# Reading Binder Changes against a STAS Domain Protein

The target is a STAS domain-containing protein from Anaeromyxobacter. Every structure and every change in binding described here is a computer model's prediction; none of it has been observed in an experiment.

Target sequence: MQIDAIRDALDVRVGRTFGASDVRRLQETIEALGPFARLSIDFGAVRQCDDAALARFASLLAWVPGALISVRGLTLHQWRLLTYLGVHPGDEDGAASTANASAS

Starting binder, the first parent: SEEEEEEEEELIKELVKAVKESMDAYDPASKIKDKKILKKAADEAEKNFKKVESKFSPKLKKKLKKQVKYFKETIAEIQKKAEEN

The predicted pose of the binder on its target:
Amino acid sequence: MQIDAIRDALDVRVGRTFGASDVRRLQETIEALGPFARLSIDFGAVRQCDDAALARFASLLAWVPGALISVRGLTLHQWRLLTYLGVHPGDEDGAASTANASAS
Amino acid sequence: SEEEEEEEEELIKELVKAVKESMDAYDPASKIKDKKILKKAADEAEKNFKKVESKFSPKLKKKLKKQVKYFKETIAEIQKKAEEN
């Protein structure tokens, strides 16, 4: 997992796997360098995603204060899991759950 | 502590299992179209979820408060649809 922090933006590119250690590292980075106005996470390279790590990720996002969150490259299964856990990651991926929010 | 982390991880896995059972039961693309089967699956998911929730420490309850709320609303929605026809 590659993390680039520039000013108030955090750009995260997940590697081939997504596990609990990735969520811990992301949380530590936000605590050390935050708050961030923008958080961008790209799952496009992921081949093995731990569903328990996605649940931890949902909990982490619930604690991110006021950031614009953008998530890319999720599978349909992963989107459904996050939605059931009450998370609507970012507008950039164009997820139906975020598009159904009224335009202003 | 390490003991709390291991217990927390197991409880999160149990939560995910309960959530995935609800996803399978309520999936519009699922082959489950019978209202009786859907109701039974939702009731079983509720039972499993209550067992998992009863094991949460106060600390874990705080961490997962929003996730638990959303999942409870999801179960209730499934049960409501299973009873409407």

## Round 1: lysine 20 to histidine, tyrosine 70 to methionine

Lys20, on the binder's first helix, forms a salt bridge with the target's Asp51. Tyr70, on the third helix, packs against target Leu85 and Gly86. Is changing both, to His20 and Met70, likely to be harmful to binding?

Result: Yes, likely harmful, by a plain margin. The parent stays. The model gives no trustworthy placement for the new side chains, so their contacts cannot be read. One possible reason is that histidine is mostly uncharged at neutral pH and would pair less well with Asp51.

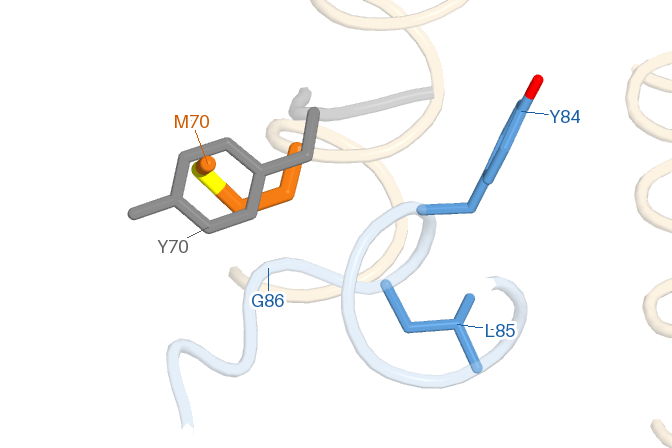
Tyrosine 70 to methionine, with the old side chain gray, the new one orange and target residues Tyr84, Leu85 and Gly86 blue. Only one of the repeated predictions is pictured each time, with dashes for its possible hydrogen bonds; a bond that most other predictions lack is treated as absent in the text.

## Round 2: methionine 23 to glutamine, glutamine 67 to tyrosine

Met23, on the first helix, packs against target His77, Arg80, Leu81 and Tyr84, and its backbone hydrogen-bonds to Arg80. Gln67, on the third helix, packs against Ser59 and Leu85. Should I expect Gln23 with Tyr67 to boost binding?

Result: No, expect a decline, and a large one. The parent is kept. No reliable pose emerges to show what replaces the old contacts. Glutamine is more polar than methionine, which may suit the greasy part of this patch poorly, but the tyrosine could matter as much.

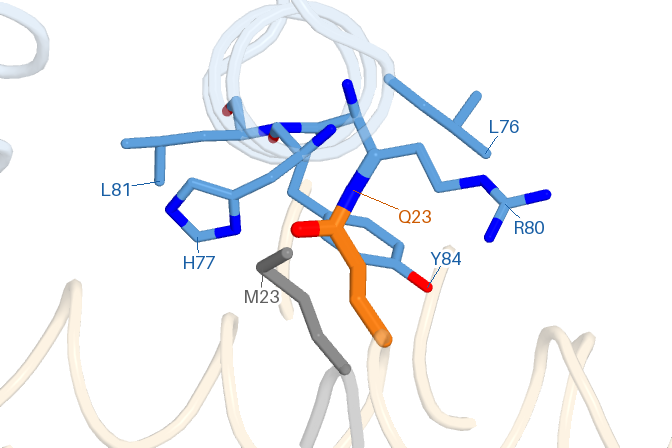
Methionine 23 to glutamine, near target residues Leu76, His77, Arg80, Leu81 and Tyr84.

## Round 3: glutamate 5 to methionine, tyrosine 70 to leucine

Glu5, near the start of the first helix, forms a salt bridge with target Arg24. Tyr70 again starts from its packing on Leu85 and Gly86. Label the Met5 and Leu70 variant as gain, loss, or neutral with respect to binding.

Result: Loss, predicted to be large. Neither change is carried forward. The new contacts are too uncertain to describe. Methionine has no charge to offer Arg24, which may contribute.

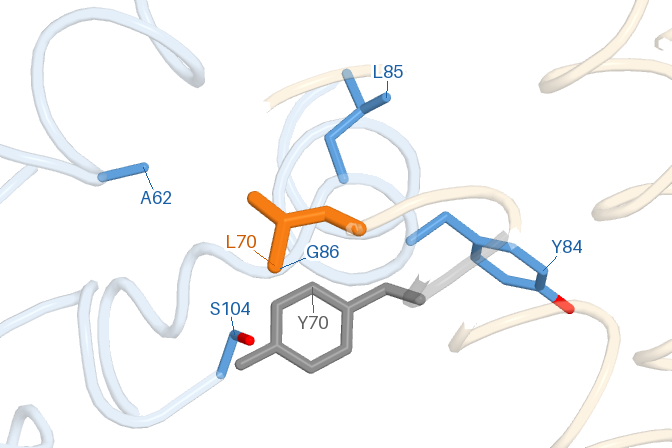
Tyrosine 70 to leucine, near target residues Ala62, Tyr84, Leu85, Gly86 and Ser104.

## Round 4: glutamate 9 to asparagine, methionine 23 to glutamate

Glu9, on the first helix, forms a salt bridge with target Arg56, although target Asp50, of like charge, is also close. Met23 has the packing and backbone hydrogen bond described in round 2. Is the move to Asn9 and Glu23 likely to be harmful to binding?

Result: Yes, likely harmful, and strongly so. The parent remains. The model cannot place the variant with confidence. Asparagine is neutral, so the charge pairing with Arg56 is presumably gone; how much Glu23 adds to the damage is unknown.

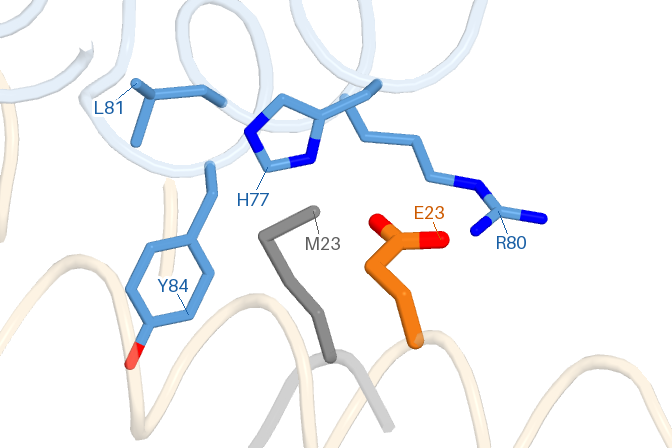
Methionine 23 to glutamate, near target residues His77, Arg80, Leu81 and Tyr84.

## Round 5: glutamate 8 to glutamine, methionine 23 to proline

Glu8, on the first helix, only grazes target Arg56. Met23 is the same packed residue as before. Should I expect Gln8 with Pro23 to boost binding?

Result: No, expect a steep decline. The parent is unchanged. No dependable contacts can be listed for the variant. Proline tends to disrupt a helix and has no backbone hydrogen to donate, so it is the likelier culprit, though the changes were not separated.

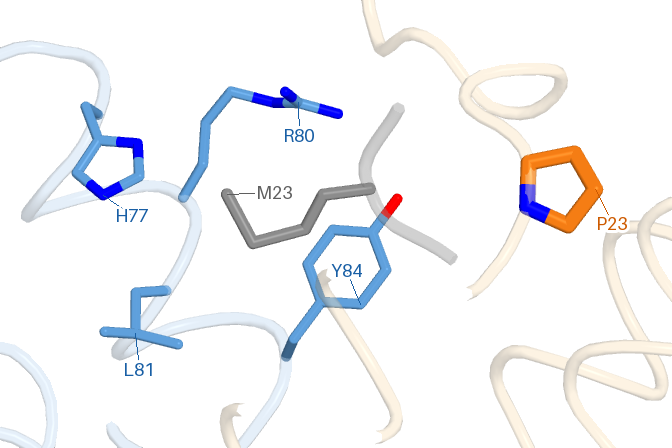
Methionine 23 to proline, the variant laid onto the parent's pose, near target residues His77, Arg80, Leu81 and Tyr84.

## Round 6: valine 16 to isoleucine, tyrosine 70 to phenylalanine

Val16, on the first helix, packs against target Asp51. Tyr70 packs against Leu85 and Gly86. Both replacements stay close in character to the originals. Label the Ile16 and Phe70 variant as gain, loss, or neutral with respect to binding.

Result: Loss, and the modelled drop is large. Both changes are set aside. With no settled pose for the variant, the known contacts do not explain why such modest substitutions cost so much.

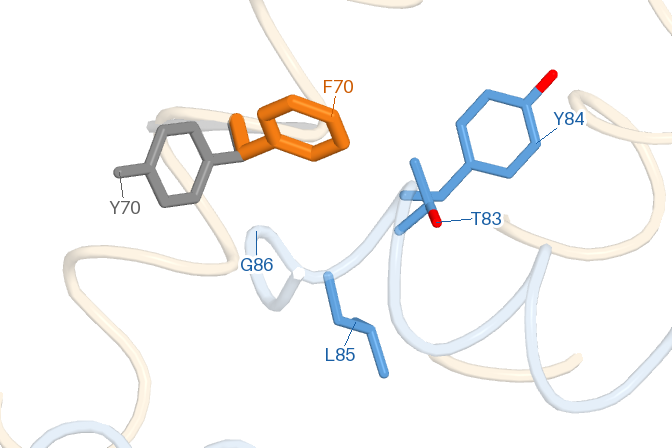
Tyrosine 70 to phenylalanine, near target residues Thr83, Tyr84, Leu85 and Gly86.

## Round 7: valine 16 to alanine, valine 19 to tyrosine

Val16 packs against target Asp51. Val19, a little further along the same helix, packs against Leu81 and Tyr84. Is shrinking the first to alanine while enlarging the second to tyrosine likely to be harmful to binding?

Result: Yes, likely harmful, by a wide margin. The parent holds its place. The replacement contacts stay unresolved. Tyrosine is much bulkier than valine and may not fit the same space, but the smaller Ala16 could also play a part.

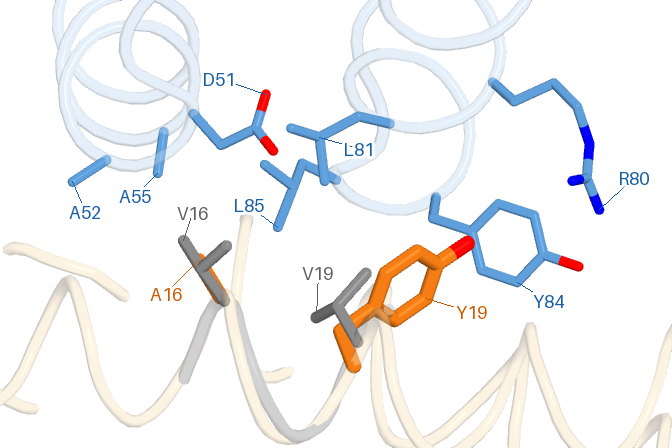
Valine 19 to tyrosine and valine 16 to alanine, the variant laid onto the parent's pose, near target residues Asp51, Ala52, Ala55, Arg80, Leu81, Tyr84 and Leu85.

## Round 8: valine 19 to tyrosine, lysine 20 to arginine

Val19 packs against target Leu81 and Tyr84, and Lys20 forms its salt bridge with Asp51. Arginine would keep the positive charge. Should I expect Tyr19 with Arg20 to boost binding?

Result: No, expect a large decline. The parent carries on. The model offers no firm view of the new side chains. Since arginine keeps the charge, the bulk of Tyr19 is a reasonable suspect, but not a proven one.

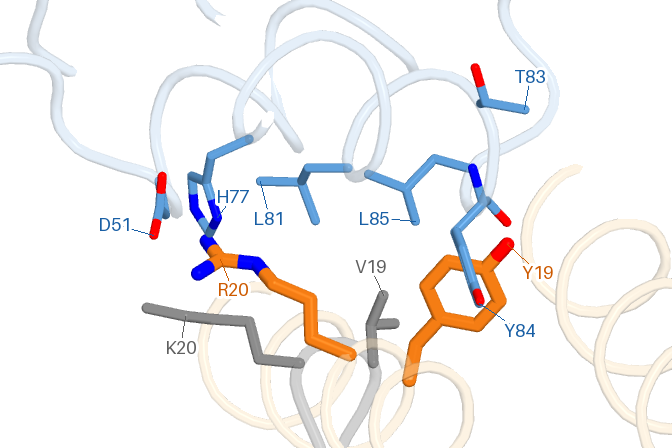
Valine 19 to tyrosine and lysine 20 to arginine, the variant laid onto the parent's pose, near target residues Asp51, His77, Leu81, Thr83, Tyr84 and Leu85.

## Round 9: glutamate 9 to arginine, glutamine 67 to alanine

Glu9 bridges to target Arg56 near Asp50. Gln67 packs against Ser59 and Leu85. Label the Arg9 and Ala67 variant as gain, loss, or neutral with respect to binding.

Result: Loss, predicted to be large. The parent survives. The variant's contacts are not modelled reliably. Arg9 would put a positive charge where a negative one had paired with Arg56, which probably hurts.

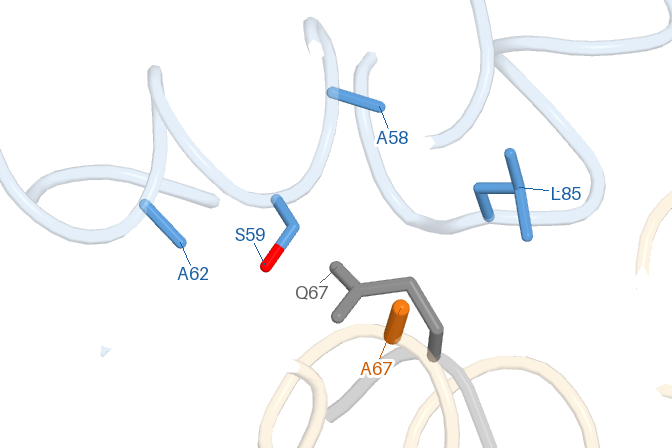
Glutamine 67 to alanine, near target residues Ala58, Ser59, Ala62 and Leu85.

## Round 10: tyrosine 26 to glutamate, leucine 64 to phenylalanine

Tyr26, near the end of the first helix, lightly touches target Tyr84. Leu64, on the third helix, makes only slight contact with Ser59. Is the change to Glu26 and Phe64 likely to be harmful to binding?

Result: No, likely beneficial, with a large predicted improvement. This variant becomes the new parent. Glu26 now hydrogen-bonds to Tyr84, and Phe64 packs against Ala55 and Ser59, while Val19 loses its packing on Leu81. Phenylalanine's larger nonpolar surface may help, but the credit cannot be divided between the changes.

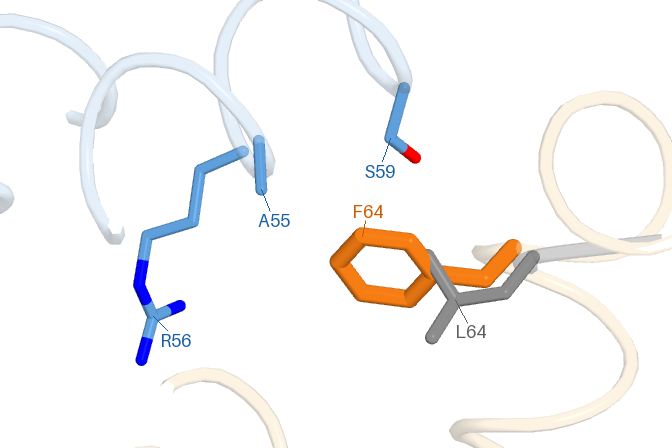
Leucine 64 to phenylalanine, near target residues Ala55, Arg56 and Ser59.

## Round 11: methionine 23 to leucine, tyrosine 70 to tryptophan

In the new parent, Met23 packs against target Arg80, Leu81 and Tyr84 and keeps its backbone hydrogen bond to Arg80. Tyr70 now packs against Tyr84, Gly86 and His88, and hydrogen-bonds to His88. Should I expect Leu23 with Trp70 to boost binding?

Result: No, expect a sharp decline. The parent stays. Leu23 reproduces Met23's contacts. Trp70 keeps its packing and adds Leu85, but exchanges the His88 hydrogen bond for one to the backbone of Thr83. These contacts do not account for so large a loss.

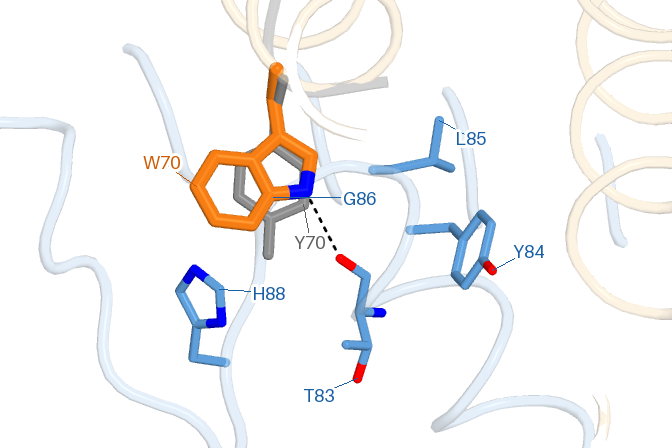
Tyrosine 70 to tryptophan, near target residues Thr83, Tyr84, Leu85, Gly86 and His88.

## Round 12: glutamate 9 to leucine, valine 19 to isoleucine

Glu9 still forms its salt bridge with target Arg56 beside Asp50, and Val19 packs against Tyr84. Label the Leu9 and Ile19 variant as gain, loss, or neutral with respect to binding.

Result: Loss, and a large one by the model's estimate. The changes are not kept. Leu9 merely brushes Ala52 and Arg56. Ile19 packs more widely, on Leu81, Tyr84 and Leu85, yet the binder's Lys66 loses its packing on Ala62 and Trp63. The missing charge at position 9 is a likely contributor.

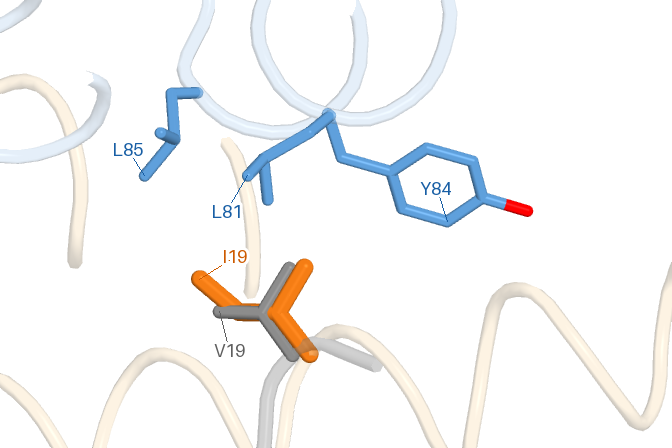
Valine 19 to isoleucine, near target residues Leu81, Tyr84 and Leu85.

## Round 13: glutamate 9 to arginine, glutamine 67 to arginine

Glu9 has the same charge pairing. Gln67 now hydrogen-bonds through its side chain to the backbone of target Ala58 and packs against Ala58, Ser59 and Leu85. Is placing arginine at both positions likely to be harmful to binding?

Result: Yes, likely very harmful. The parent is retained. Where the new arginines settle is unclear. As in round 9, a positive charge at position 9 would be expected to repel Arg56.

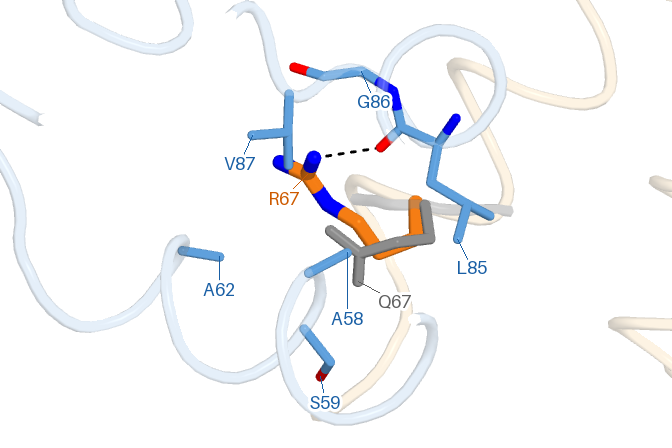
Glutamine 67 to arginine, near target residues Ala58, Ser59, Ala62, Leu85, Gly86 and Val87.

## Round 14: methionine 23 to serine, lysine 63 to glutamine

Met23 has its packing and backbone hydrogen bond from round 11. Lys63, on the third helix, hydrogen-bonds through its backbone to target Ser59 and Trp63, with its charge near the like charge of Arg56. Should I expect Ser23 with Gln63 to boost binding?

Result: No, expect a marked decline. Nothing is carried forward. The resulting interface cannot be read with any confidence. Serine is small and polar, so it probably gives up much of methionine's packing; the effect of Gln63 remains open.

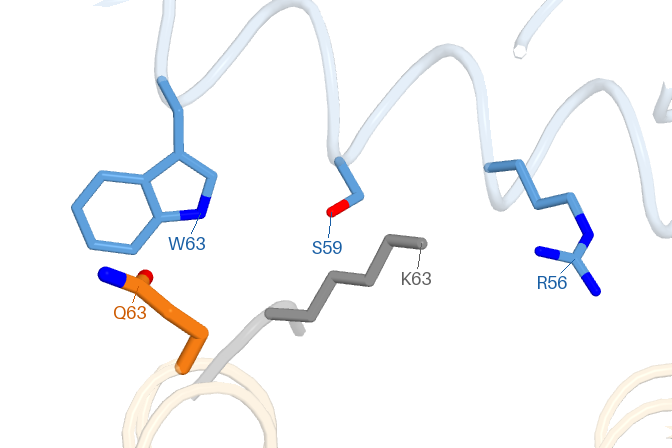
Lysine 63 to glutamine, the variant laid onto the parent's pose, near target residues Arg56, Ser59 and Trp63.

## Round 15: serine 22 to alanine, glutamine 67 to asparagine

Ser22, on the first helix, barely reaches target Tyr84. Gln67 has the backbone hydrogen bond to Ala58 and the packing described in round 13. Label the Ala22 and Asn67 variant as gain, loss, or neutral with respect to binding.

Result: Gain, of plain predicted size. This variant becomes the parent. Ala22 touches Tyr84 as lightly as before. Asn67 hydrogen-bonds to the backbones of Ala58 and Leu85 and packs on Leu85 alone. Elsewhere, Glu8 gains a salt bridge with Arg56, and Val16 and Val19 pack on Leu81. Asparagine's shorter polar side chain may suit this spot, though Ala22 was not tested separately.

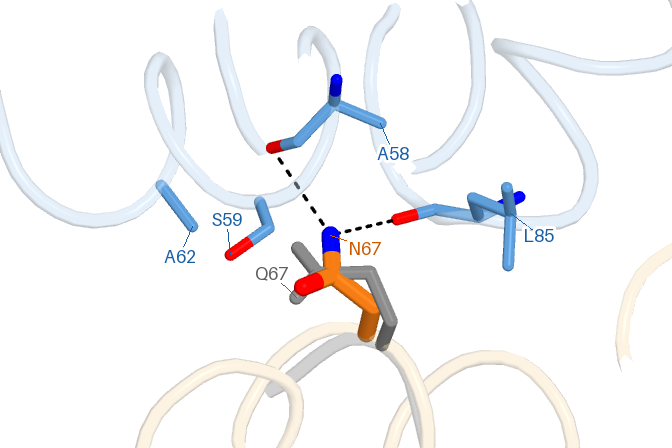
Glutamine 67 to asparagine, near target residues Ala58, Ser59, Ala62 and Leu85.

## Round 16: tyrosine 70 to alanine, isoleucine 78 to methionine

Tyr70 packs against target Tyr84, Gly86 and His88 and hydrogen-bonds to His88. Ile78, further along the third helix, lightly touches Tyr84. Is the change to Ala70 and Met78 likely to be harmful to binding?

Result: No, likely neutral. The parent is not replaced. Ala70 keeps only faint contact with Tyr84, Leu85 and Gly86, and Met78 has no lasting contact. Val16, Lys20 and Met23 lose packing on Leu81, Asp51 and His77 respectively, while Glu26 gains a backbone hydrogen bond to Arg80. That gain may offset some of the losses.

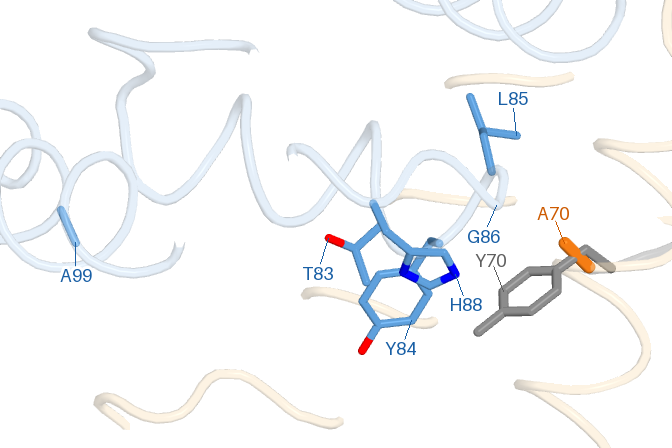
Tyrosine 70 to alanine, near target residues Thr83, Tyr84, Leu85, Gly86, His88 and Ala99.

## Round 17: tyrosine 70 to alanine, threonine 74 to lysine

Tyr70 starts with the contacts just described, and Thr74, one helical turn later, packs against target Tyr84. Should I expect Ala70 with Lys74 to boost binding?

Result: No, expect no change. The parent stands. Ala70 is again left with light touches, while Lys74 still packs on Tyr84. Lys20 gains packing on His77 and Ala22 on Tyr84; Val16 loses Leu81 and Met23 loses His77. These gains and losses may roughly balance.

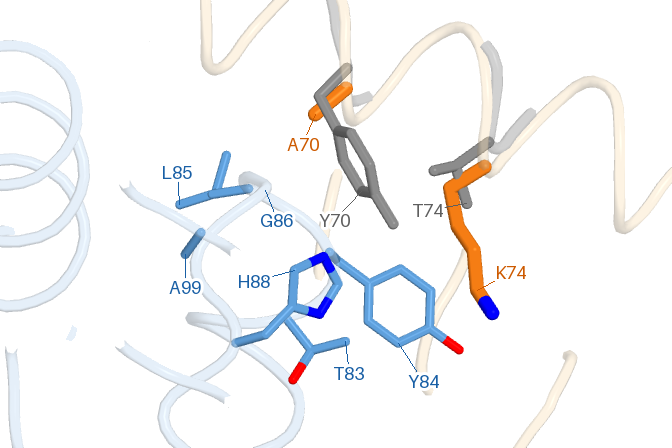
Tyrosine 70 to alanine and threonine 74 to lysine, near target residues Thr83, Tyr84, Leu85, Gly86, His88 and Ala99.

## Round 18: glutamate 9 to tyrosine, isoleucine 12 to tyrosine

Glu9 forms its salt bridge with target Arg56, and Ile12, one turn along the first helix, packs against Ala52 and Arg56. Label the Tyr9 and Tyr12 variant as gain, loss, or neutral with respect to binding.

Result: Loss, with a large predicted penalty. The parent is kept. The whole binder shifts. Tyr9 hydrogen-bonds to the backbone of His77 and packs on His77 and Arg80; Tyr12 hydrogen-bonds to Asp51 and packs on Asp51 and His77. Glu8 loses its salt bridge with Arg56, and Met23 its packing on His77. Losing the acidic pairing with Arg56 probably outweighs the new contacts.

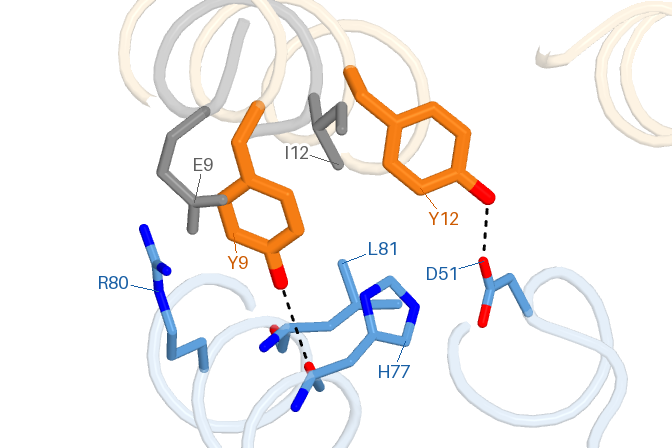
Glutamate 9 to tyrosine and isoleucine 12 to tyrosine, the old binder laid onto the new pose, near target residues Asp51, His77, Arg80 and Leu81.

## Round 19: valine 19 to methionine, lysine 20 to serine

Val19 packs against target Leu81 and Tyr84. Lys20 packs on Asp51 and forms a salt bridge with it. Is the change to Met19 and Ser20 likely to be harmful to binding?

Result: Yes, likely harmful, to a plain degree. The parent remains in place. Met19 packs on Tyr84 and Leu85, but Ser20 has no stable target contact. Asp27 gains packing on Arg80 and Tyr70 on Leu85, while Glu8 loses its salt bridge and Met23 its packing on His77. Serine carries no charge to pair with Asp51, a plausible part of the cost.

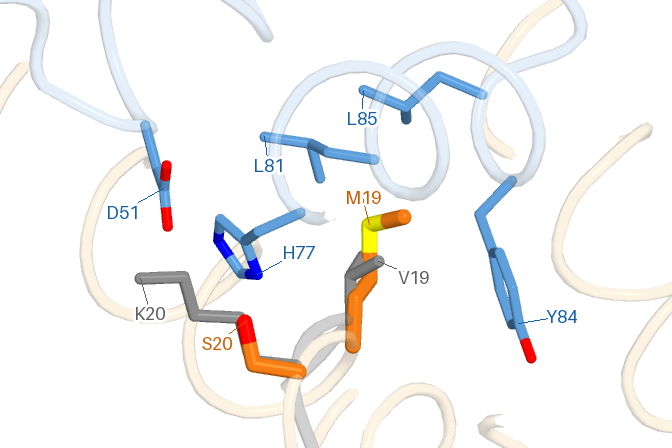
Valine 19 to methionine and lysine 20 to serine, near target residues Asp51, His77, Leu81, Tyr84 and Leu85.

## The overall best design

The parent set in round 15 is the overall best, predicted to bind far better than the starting design. It carries Ala22, Glu26, Phe64 and Asn67.

Final binder: SEEEEEEEEELIKELVKAVKEAMDAEDPASKIKDKKILKKAADEAEKNFKKVESKFSPKLKKKFKKNVKYFKETIAEIQKKAEEN

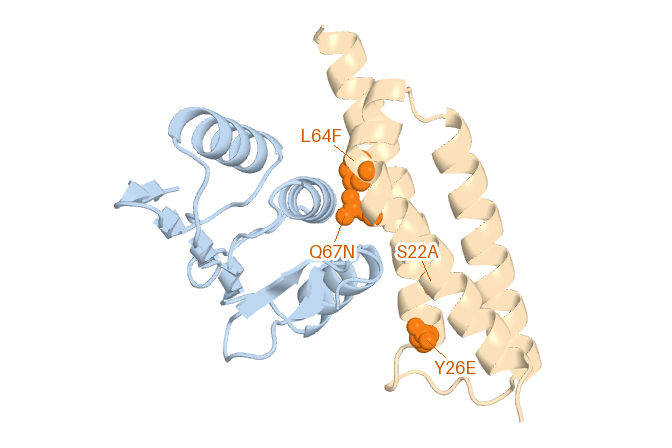
The whole final complex, with the target pale blue, the binder pale orange and the side chains that differ from the start shown as orange spheres.

## What this target wants from a binder

The predictions favor a charge-matched first helix. Position 9 needs an acid facing target Arg56: asparagine, arginine, leucine and tyrosine all came with large losses. Position 20 favors lysine facing Asp51. Histidine and serine accompanied losses, and so did arginine, but beside the suspect Tyr19.

Between these charges, the helix needs nonpolar side chains of the right size. Methionine at 23 is favored over every replacement tried, including the similar leucine. Valine is favored at 19 and 16, and isoleucine at 12. Avoid tyrosine at 19, and be wary of it at 12. Glutamate at 26 and phenylalanine at 64 arrived together in a strong predicted gain, so keep them as a pair.

On the third helix, position 67 favors a short amide that can hydrogen-bond to the target's backbone; tyrosine, alanine and arginine there all accompanied large losses. Position 70 is harder to read. Methionine, leucine, phenylalanine and tryptophan came with losses, yet alanine looked neutral in the later parent, so its many contacts may matter less than they appear. Lysine at 74 also looked tolerable beside Ala70.

Every round changed more than one residue, so these lessons about single positions remain inferences. They are strongest where different partners gave the same result, as at positions 9 and 23.